Tuning a nanobody against a sigma-70 region 4 domain protein

The surface this nanobody covers is mostly helical, with a hydrophobic patch bordered by polar and charged side chains. It belongs to an RNA polymerase sigma factor 70 region 4 type 2 domain-containing protein from Oscillospiraceae. All structures here are computed, and each reported effect comes from a prediction of the interface, with nothing measured.

Target sequence: MKHTVCIEDTTEQGETPSPEQLLFEQYDQLDRERFVNLLLEGINTCLSEPQRRRLLKYYFEGQTQEEIAQSENVAHQNVAESLWRAKENLRKFFKKAML

Starting nanobody: QVQLVESGGGLVQAGGSLRLSCAASGFTISTNSVHWYRQAPGKEREWVAAISSSGGSTHYADSVKGRFTISRDNAKNTVYLQMNSLKPEDTAVYYCNVLRRVSPYQLALYWGQGTQVTVSS

Modelled complex:
Amino acid sequence: MKHTVCIEDTTEQGETPSPEQLLFEQYDQLDRERFVNLLLEGINTCLSEPQRRRLLKYYFEGQTQEEIAQSENVAHQNVAESLWRAKENLRKFFKKAML
Amino acid sequence: QVQLVESGGGLVQAGGSLRLSCAASGFTISTNSVHWYRQAPGKEREWVAAISSSGGSTHYADSVKGRFTISRDNAKNTVYLQMNSLKPEDTAVYYCNVLRRVSPYQLALYWGQGTQVTVSS
């Protein structure tokens, strides 16, 4: 099973999800091969199970936040908060990995 | 073509052992951290273990610490998951994955097709 995300496709709203949108500032400070390895490590080691699941659905599988909320039978705001917390946890992870 | 293929699954009694393999083709596995996930029937996929690209760091989910060991053999372009002291709750399809850069503007998350592990009591 393969999931591919194209970072060039932002013409509609500038809100098209892509994995690089998660930690752009750290991306400029690391070579790109190291970045992708650290990103997957962060996703798998510093997120709660709901945070990880929703982040993968949104950024890698192309689901909207509303679609995730419906499929998991939760409020849209719960999904939005999970994604925000996931990004904060990844940001902290990258800052520590870079020090 | 980038591909991951899991193997080594099967039926085993509780307390037994299995060794899973994740063989890579179309890329050199030593350039990637490699992660194992599993998915039991009716449940979401859960992360199990990881090994860094250098092979110097390993990480495990709490549910498998002390029982599972991830390792790599870069000469065979393969990562292994040694599973000991297996329990019925370890029953799942096991997948490996990597995240790779495929162009200046594109990342891809690659999964294998999975290998079934069934632990009978």

Numbering runs sequentially along each chain, without an antibody scheme. At the start, the binder's CDR1 loop lies along target Asn37, Glu41 and Asn44, while its framework reaches target Thr45, Arg53 and Lys57. CDR3 covers the hydrophobic patch of target Val36, Leu39, Leu40 and Phe60, and pairs its backbone with the target's N-terminus. Each mutant is built on and compared with the template, meaning the best design so far. Residues are the binder's unless assigned to the target.

1. With the starting design as the baseline, Ser52Phe raises predicted affinity for the target. In CDR2, the serine only grazes target Glu41, whereas the phenylalanine lies against target Glu41 and Thr45. Nearby, Ser33 and Ser53 gain hydrogen bonds to target Glu41 and Asn37, respectively, and Arg101 no longer sits close to the like charge of target Arg32. In this setting the ring probably helps by burying more surface and settling its neighbors. This mutant becomes the template.

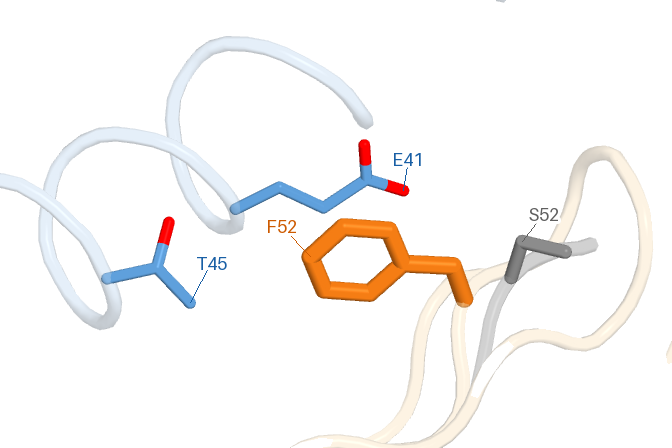
Ser52Phe beside target Glu41 and Thr45, with the old side chain in gray, the new one in orange and target residues in blue. Throughout, dashed lines are the polar contacts of just the one model drawn; the description keeps to bonds found in a majority of the models.

2. Ser33Thr/Arg101Lys is likely a major setback. In CDR1, Ser33 hydrogen-bonds to target Glu41 and, through its backbone, to target Asn37; threonine gives up those bonds and rests against target Asn44. In CDR3, lysine keeps the arginine's salt bridge to target Glu33 but moves from target Arg32 toward Val36 and Asn37. The binder shifts, and Thr31 also loses its bond to target Asn37. These chemically conservative changes seem to dislodge CDR1, so the template stays.

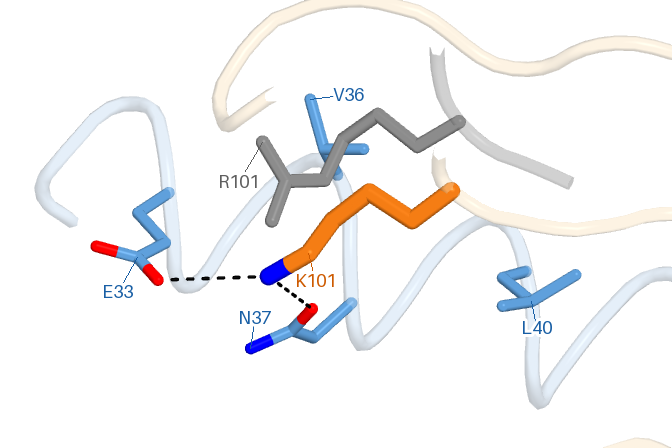
Arg101Lys with target Glu33, Val36, Asn37 and Leu40, the old binder overlaid on the new pose.

3. Modeling suggests that, upon Ser33Leu/Leu99Tyr/Leu109His, the binder loses much of its affinity. No reliable pose emerges, so only the old contacts can guide us. Leu99 and Leu109 of CDR3 both cover target Leu40 and Phe60, where polar rings could be costly to bury. Leucine at 33 also removes the hydroxyl that bonds to target Glu41. Any of these could be responsible, and none is kept.

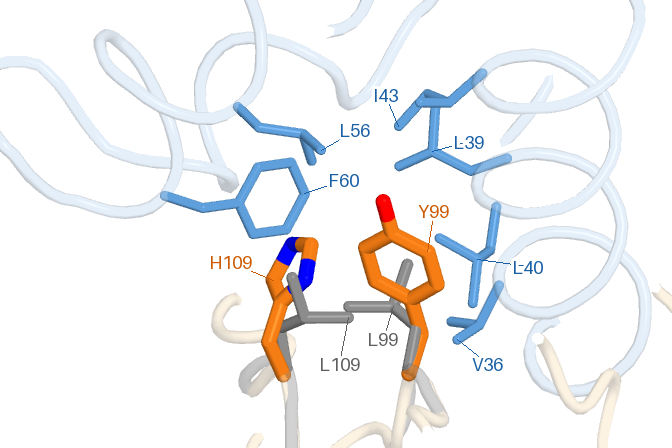
Leu99Tyr and Leu109His overlaid on the template's pose, near target Val36, Leu39, Leu40 and Phe60.

4. Relative to the template, Ser33Leu/Leu99Phe sharply lowers predicted affinity. Again the binder cannot be placed with confidence. Phenylalanine keeps position 99 hydrophobic, but a flat ring may fit the patch less well than a branched leucine. Ser33Leu is shared with the previous mutant and could account for both results, so this pair, which is discarded, cannot settle what position 99 tolerates.

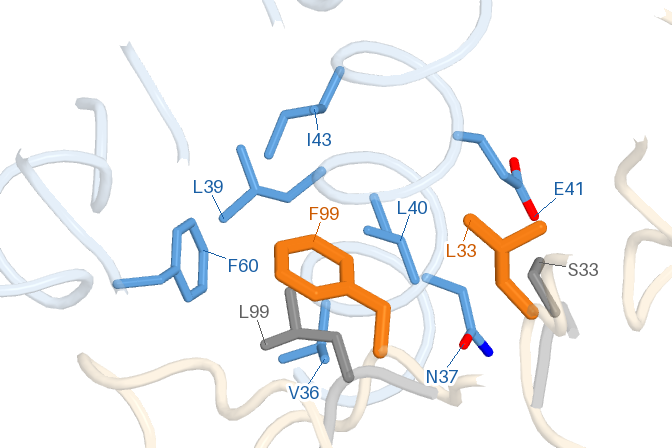
Leu99Phe and Ser33Leu overlaid on the template's pose, near target Asn37, Leu40, Glu41 and Phe60.

5. Thr31Pro/Leu109Phe is predicted to be a large step back. Phe109 keeps the leucine's contacts with target Leu40 and Phe60 and adds target Leu56. However, Pro31 in CDR1 lacks the threonine's backbone hydrogen bond to target Asn37. The pose shifts, pulling framework Tyr37 off target Arg52 and Leu56 and breaking the salt bridge from Glu44 to target Lys57. The extra local packing apparently does not make up for these losses, and the template stands.

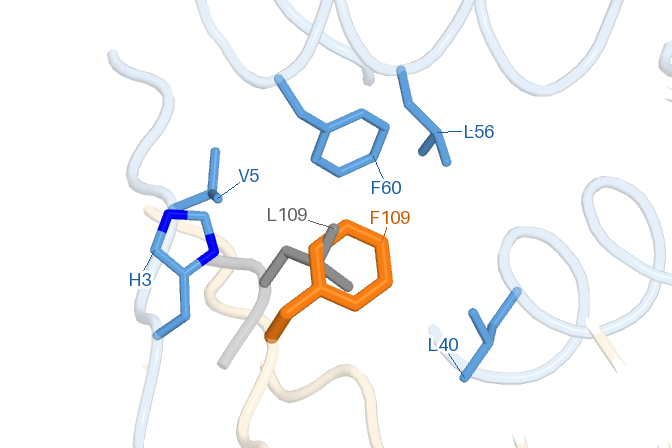
Leu109Phe among target Leu40, Leu56 and Phe60.

6. Modeling suggests that Asn32Pro/Phe52Trp costs the binder a great deal of affinity. There is no dependable pose to inspect. Asn32 has little contact with target Asn37, but it lies between residues that bond to it, and proline could distort that stretch of backbone. Tryptophan might also be too bulky for the phenylalanine's place on target Glu41 and Thr45. Neither is carried forward.

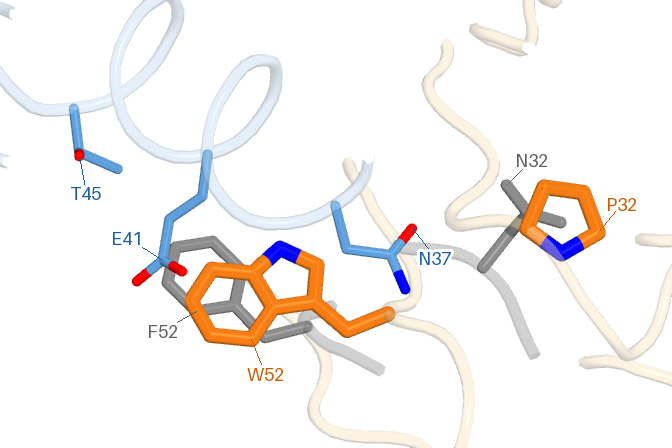
Phe52Trp and Asn32Pro near target Asn37, Glu41 and Thr45.

7. Against the same baseline, Ser33Gly/Ser53Arg/Tyr105Arg lowers predicted affinity. Gly33 keeps the backbone bond to target Asn37 but has no side chain for target Glu41. Arg53 trades a hydrogen bond to target Asn37 for a salt bridge to target Glu33. In CDR3, Tyr105 packs against target Leu23 and Tyr27 and bonds to target Asp28 and Arg32, while its arginine replacement finds no lasting partner. The new salt bridge seems too little compensation, and the mutant is set aside.

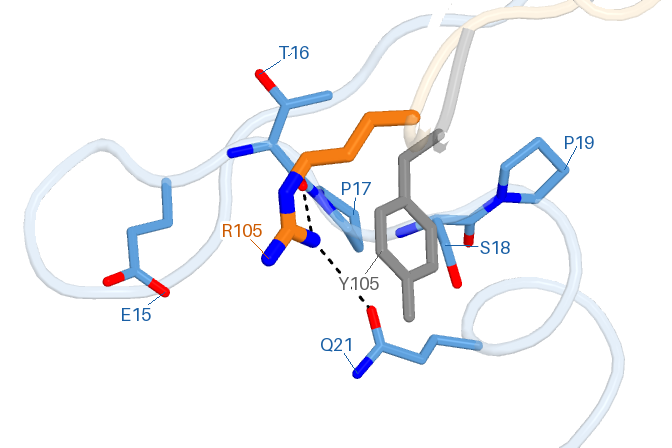
Tyr105Arg with target Glu15, Pro17, Pro19 and Gln21, the old binder overlaid on the new pose.

8. Phe52Leu/Ser103Asp/Leu107Met is likely a severe setback. The model offers no trustworthy arrangement of the complex. In the template, Leu107 of CDR3 rests on target Pro19 and Leu23, and a more flexible methionine may hold there less firmly. Ser103 only brushes target Tyr27, but aspartate would add charge near an acidic helix. Position 52 also loses its ring. The effects cannot be separated, and the template is unchanged.

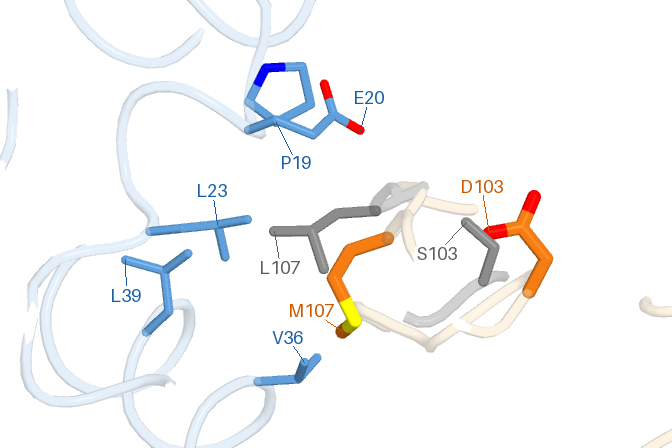
Leu107Met and Ser103Asp overlaid on the template's pose, near target Pro19, Glu20 and Leu23.

9. Modeling suggests that, with Leu99Phe/Arg101Ser, affinity falls steeply. Phe99 touches the same hydrophobic target residues as leucine, so the ring gains no new partner. Ser101 hydrogen-bonds to target Arg32 but cannot replace the salt bridge to target Glu33. The binder shifts, losing the bonds from Ser33 to target Glu41 and from Pro104 to target Tyr27. Either the bulkier ring or the missing charge could drive this, and both are dropped.

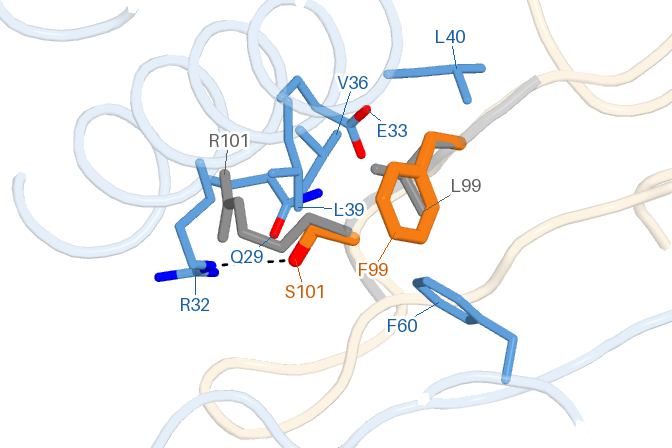
Leu99Phe and Arg101Ser with target Arg32, Glu33, Val36 and Phe60, the old binder overlaid on the new pose.

10. Compared with the template, Arg100Tyr/Pro104Leu greatly lowers predicted affinity. The resulting pose is too uncertain to read. Arg100 makes only marginal contact with target Val36, whereas the backbone of Pro104 hydrogen-bonds to target Tyr27. Proline restricts backbone rotation, so replacing it may loosen CDR3, although the tyrosine could contribute too. The template is retained.

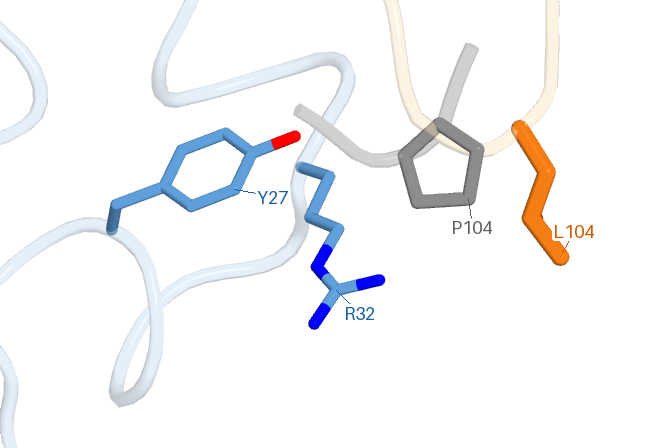
Pro104Leu overlaid on the template's pose, near target Tyr27 and Arg32.

11. His35Ser/Gln106Gly is likely an improvement. At the end of CDR1, serine keeps the histidine's hydrogen bond to target Asn44 while shedding its packing against target Leu40, Glu41 and Asn44. Position 106 stays at the fringe, near target Glu20. CDR2 gains contacts, with Ala50 meeting target Asn44 and the Ser53 backbone bonding to target Glu41, though Leu109 leaves target Leu40. The smaller serine may let the helix sit closer, or glycine may relax CDR3. Both pass into the new template.

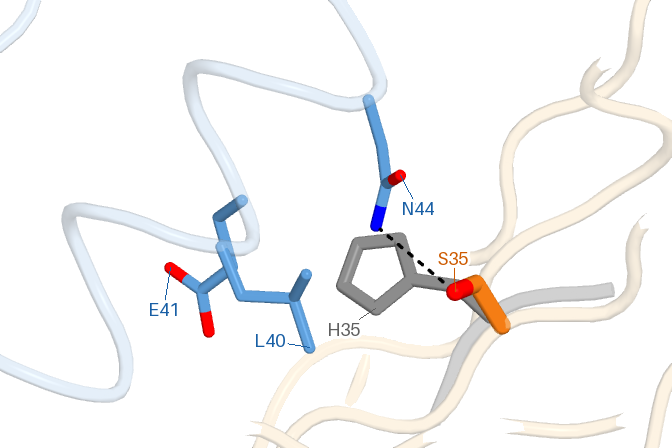
His35Ser beside target Leu40, Glu41 and Asn44.

12. Modeling suggests that, upon Ser35Asp, the binder loses a large part of its affinity. Aspartate abandons target Asn44 for a salt bridge with target Arg52. The pose shifts, and both Thr31 and Ser33 lose their backbone bonds to target Asn37. Because this substitution is made alone, the loss can be assigned to it: the new ion pair appears to draw CDR1 out of register. Ser35 stays.

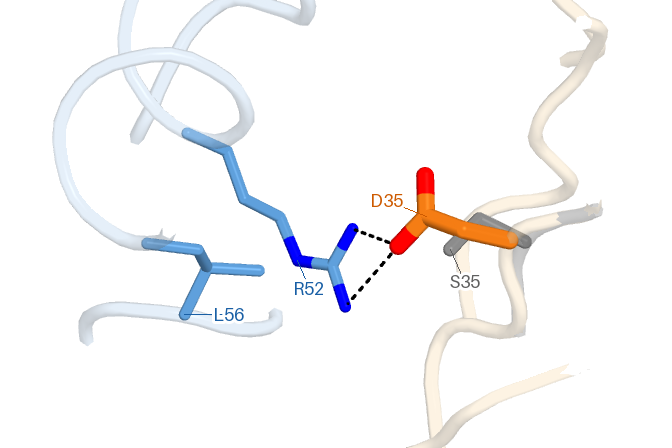
Ser35Asp with target Arg52 and Leu56, the old binder overlaid on the new pose.

13. With the template as the baseline, Ser33His/Ser53Tyr strongly lowers predicted affinity. Both serines hydrogen-bond to target Glu41, and neither ring does. His33 instead leans on target Asn37 and Leu40, losing the backbone bond to the former, while Tyr53 merely packs against target Asn37. This polar stretch of helix seems to be better served by small hydrogen-bonding residues than by bulk, and both serines remain.

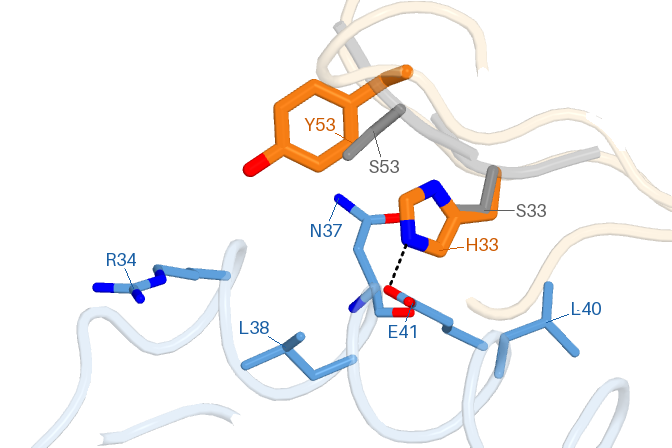
Ser33His and Ser53Tyr along target Asn37, Leu40 and Glu41.

14. Leu99Thr/Tyr105Lys is expected to be a heavy setback. No convincing pose is found. Threonine is shorter and more polar than leucine and would probably leave the patch around target Leu39 and Phe60 poorly covered. Tyr105 only skims target Glu20 and Tyr27 in this template, which makes position 99 the stronger suspect without proving it. Neither substitution is kept.

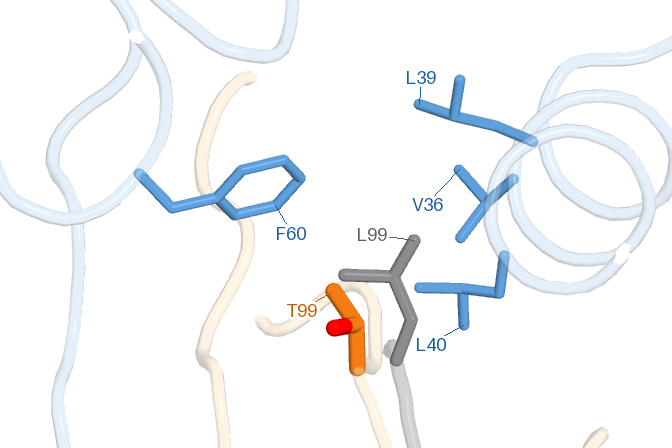
Leu99Thr facing target Val36, Leu39, Leu40 and Phe60.

15. Modeling suggests that, after Asn32Glu/Leu107Arg/Tyr110Glu, the binder has far less affinity. Its placement becomes unreliable. Arginine puts a charge where Leu107 packs against target Pro19, glutamate removes the ring that Tyr110 lays on target Lys2, and position 32 becomes acidic next to the CDR1 hydrogen bonds. With so many charges introduced together, no single cause can be picked out. The template stands.

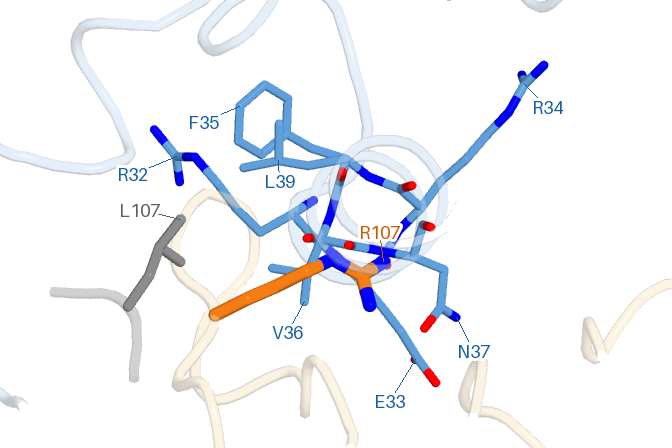
Leu107Arg overlaid on the template's pose, near target Arg32, Phe35, Val36 and Leu39.

16. Set against the template, Ala50Gln/Phe52Ser/Arg100Ile raises predicted affinity. In CDR2, Ala50 simply touches target Asn44, while the longer glutamine hydrogen-bonds to it and packs against target Glu41. Position 52 returns to serine, giving up its packing on target Glu41 and Thr45, and framework Trp47 regains contact with that threonine. Ile100, like the arginine, hardly meets target Val36. Glutamine plausibly takes over from the ring, though no mutant tests it alone. All three enter the template.

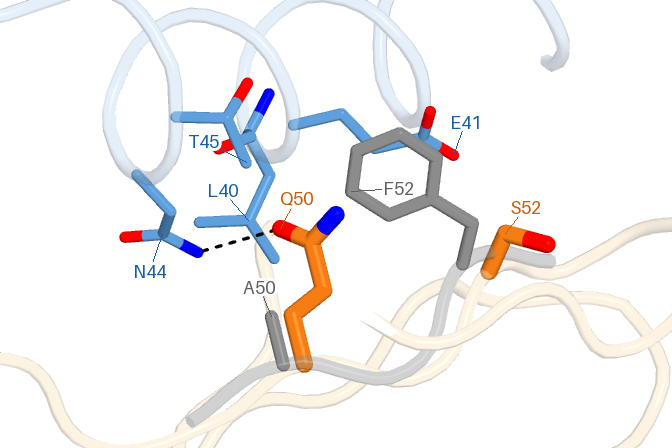
Ala50Gln and Phe52Ser beside target Leu40, Glu41, Asn44 and Thr45.

17. Asn32Asp is likely a large setback. Both side chains make only glancing contact with target Asn37, and the one change elsewhere is that Arg101 packs against target Arg32. The contacts do not explain the loss. Asparagine may help shape CDR1, or a negative charge may be unwelcome near target Glu33 and Glu41. Asn32 is retained.

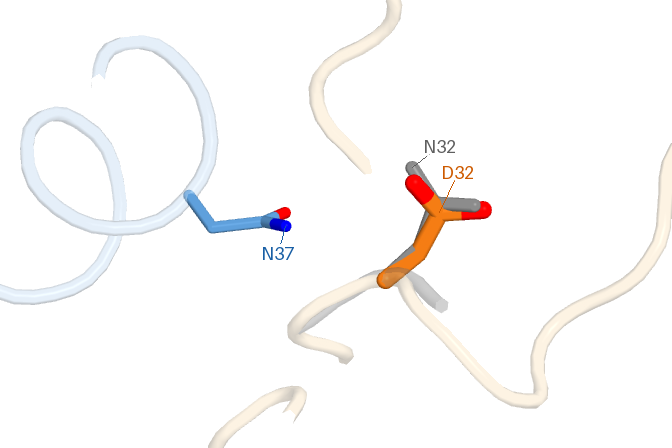
Asn32Asp next to target Asn37.

18. Modeling suggests that, upon Leu99Tyr/Leu107Met, the binder loses affinity by a wide margin. It has no well-defined pose. In the template these leucines cover adjoining hydrophobic surfaces, with Leu107 on target Pro19, Leu23 and Val36, and Leu99 continuing from target Val36 to Phe60. A hydroxyl-bearing ring and an unbranched chain may match those surfaces poorly. Both leucines stay.

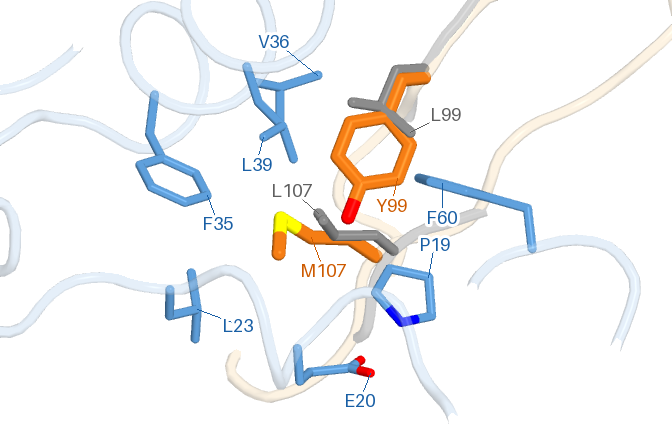
Leu99Tyr and Leu107Met near target Pro19, Leu23, Val36, Leu39 and Phe60.

19. Relative to the template, Asn32Asp/Ser35Thr/Ser103Ala markedly lowers predicted affinity. Asp32 and Ala103 lose even the light contacts their predecessors make with target Asn37 and Tyr27. Thr35 bonds to target Arg52 in place of Asn44, as aspartate does at this position, and Gln50 also loses its bond to target Asn44. That rearrangement may hurt, but Asn32Asp alone already causes a large predicted loss, so the others cannot be judged. The mutant is not kept.

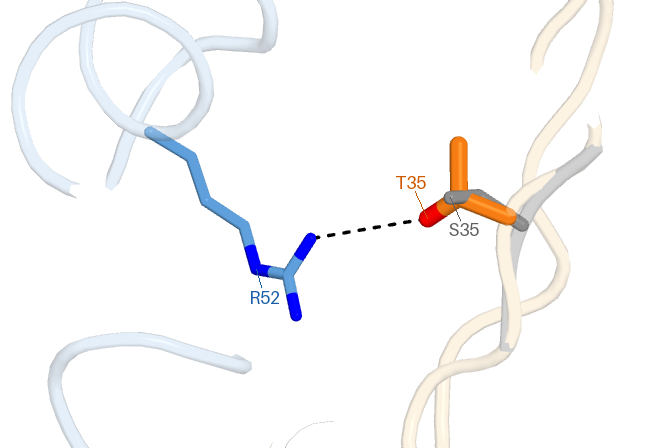
Ser35Thr with target Arg52, the old binder overlaid on the new pose.

The best design overall is mutant 16, which differs from the start by His35Ser/Ala50Gln/Arg100Ile/Gln106Gly, position 52 having returned to serine. Its predicted affinity is far higher than the starting design's, and its interface is modeled with confidence.

Final nanobody: QVQLVESGGGLVQAGGSLRLSCAASGFTISTNSVSWYRQAPGKEREWVAQISSSGGSTHYADSVKGRFTISRDNAKNTVYLQMNSLKPEDTAVYYCNVLIRVSPYGLALYWGQGTQVTVSS

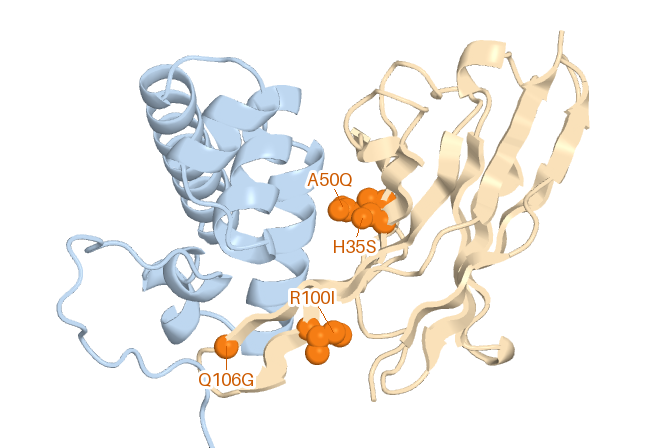
The final complex, with the target in pale blue, the binder in pale orange and side chains that differ from the start as orange spheres.

What does this target want from a binder? On its hydrophobic surface, the predictions favor leucines: Leu99 over target Val36, Leu39, Leu40 and Phe60, Leu107 over target Pro19 and Leu23, and Leu109 at target Phe60. Along the polar side of the helix, they favor small residues at 31, 33 and 53 that hydrogen-bond to target Asn37, with Ser35 and the longer Gln50 bonding to target Asn44. At the rim, Arg101 pairs with target Glu33, Pro104 and Tyr105 engage target Tyr27 and its neighbors, and framework Tyr37, Trp47 and Glu44 cover target Asn44, Arg52 and Lys57.

The predictions argue most directly against aspartate at 32 or 35, each tested alone. Bulk at 33, proline in CDR1, and aromatic or polar replacements for the CDR3 leucines also fare poorly, though only in combinations. Above all, the models disfavor gaining a salt bridge or extra packing at the expense of the hydrogen bonds to target Asn37 and Asn44.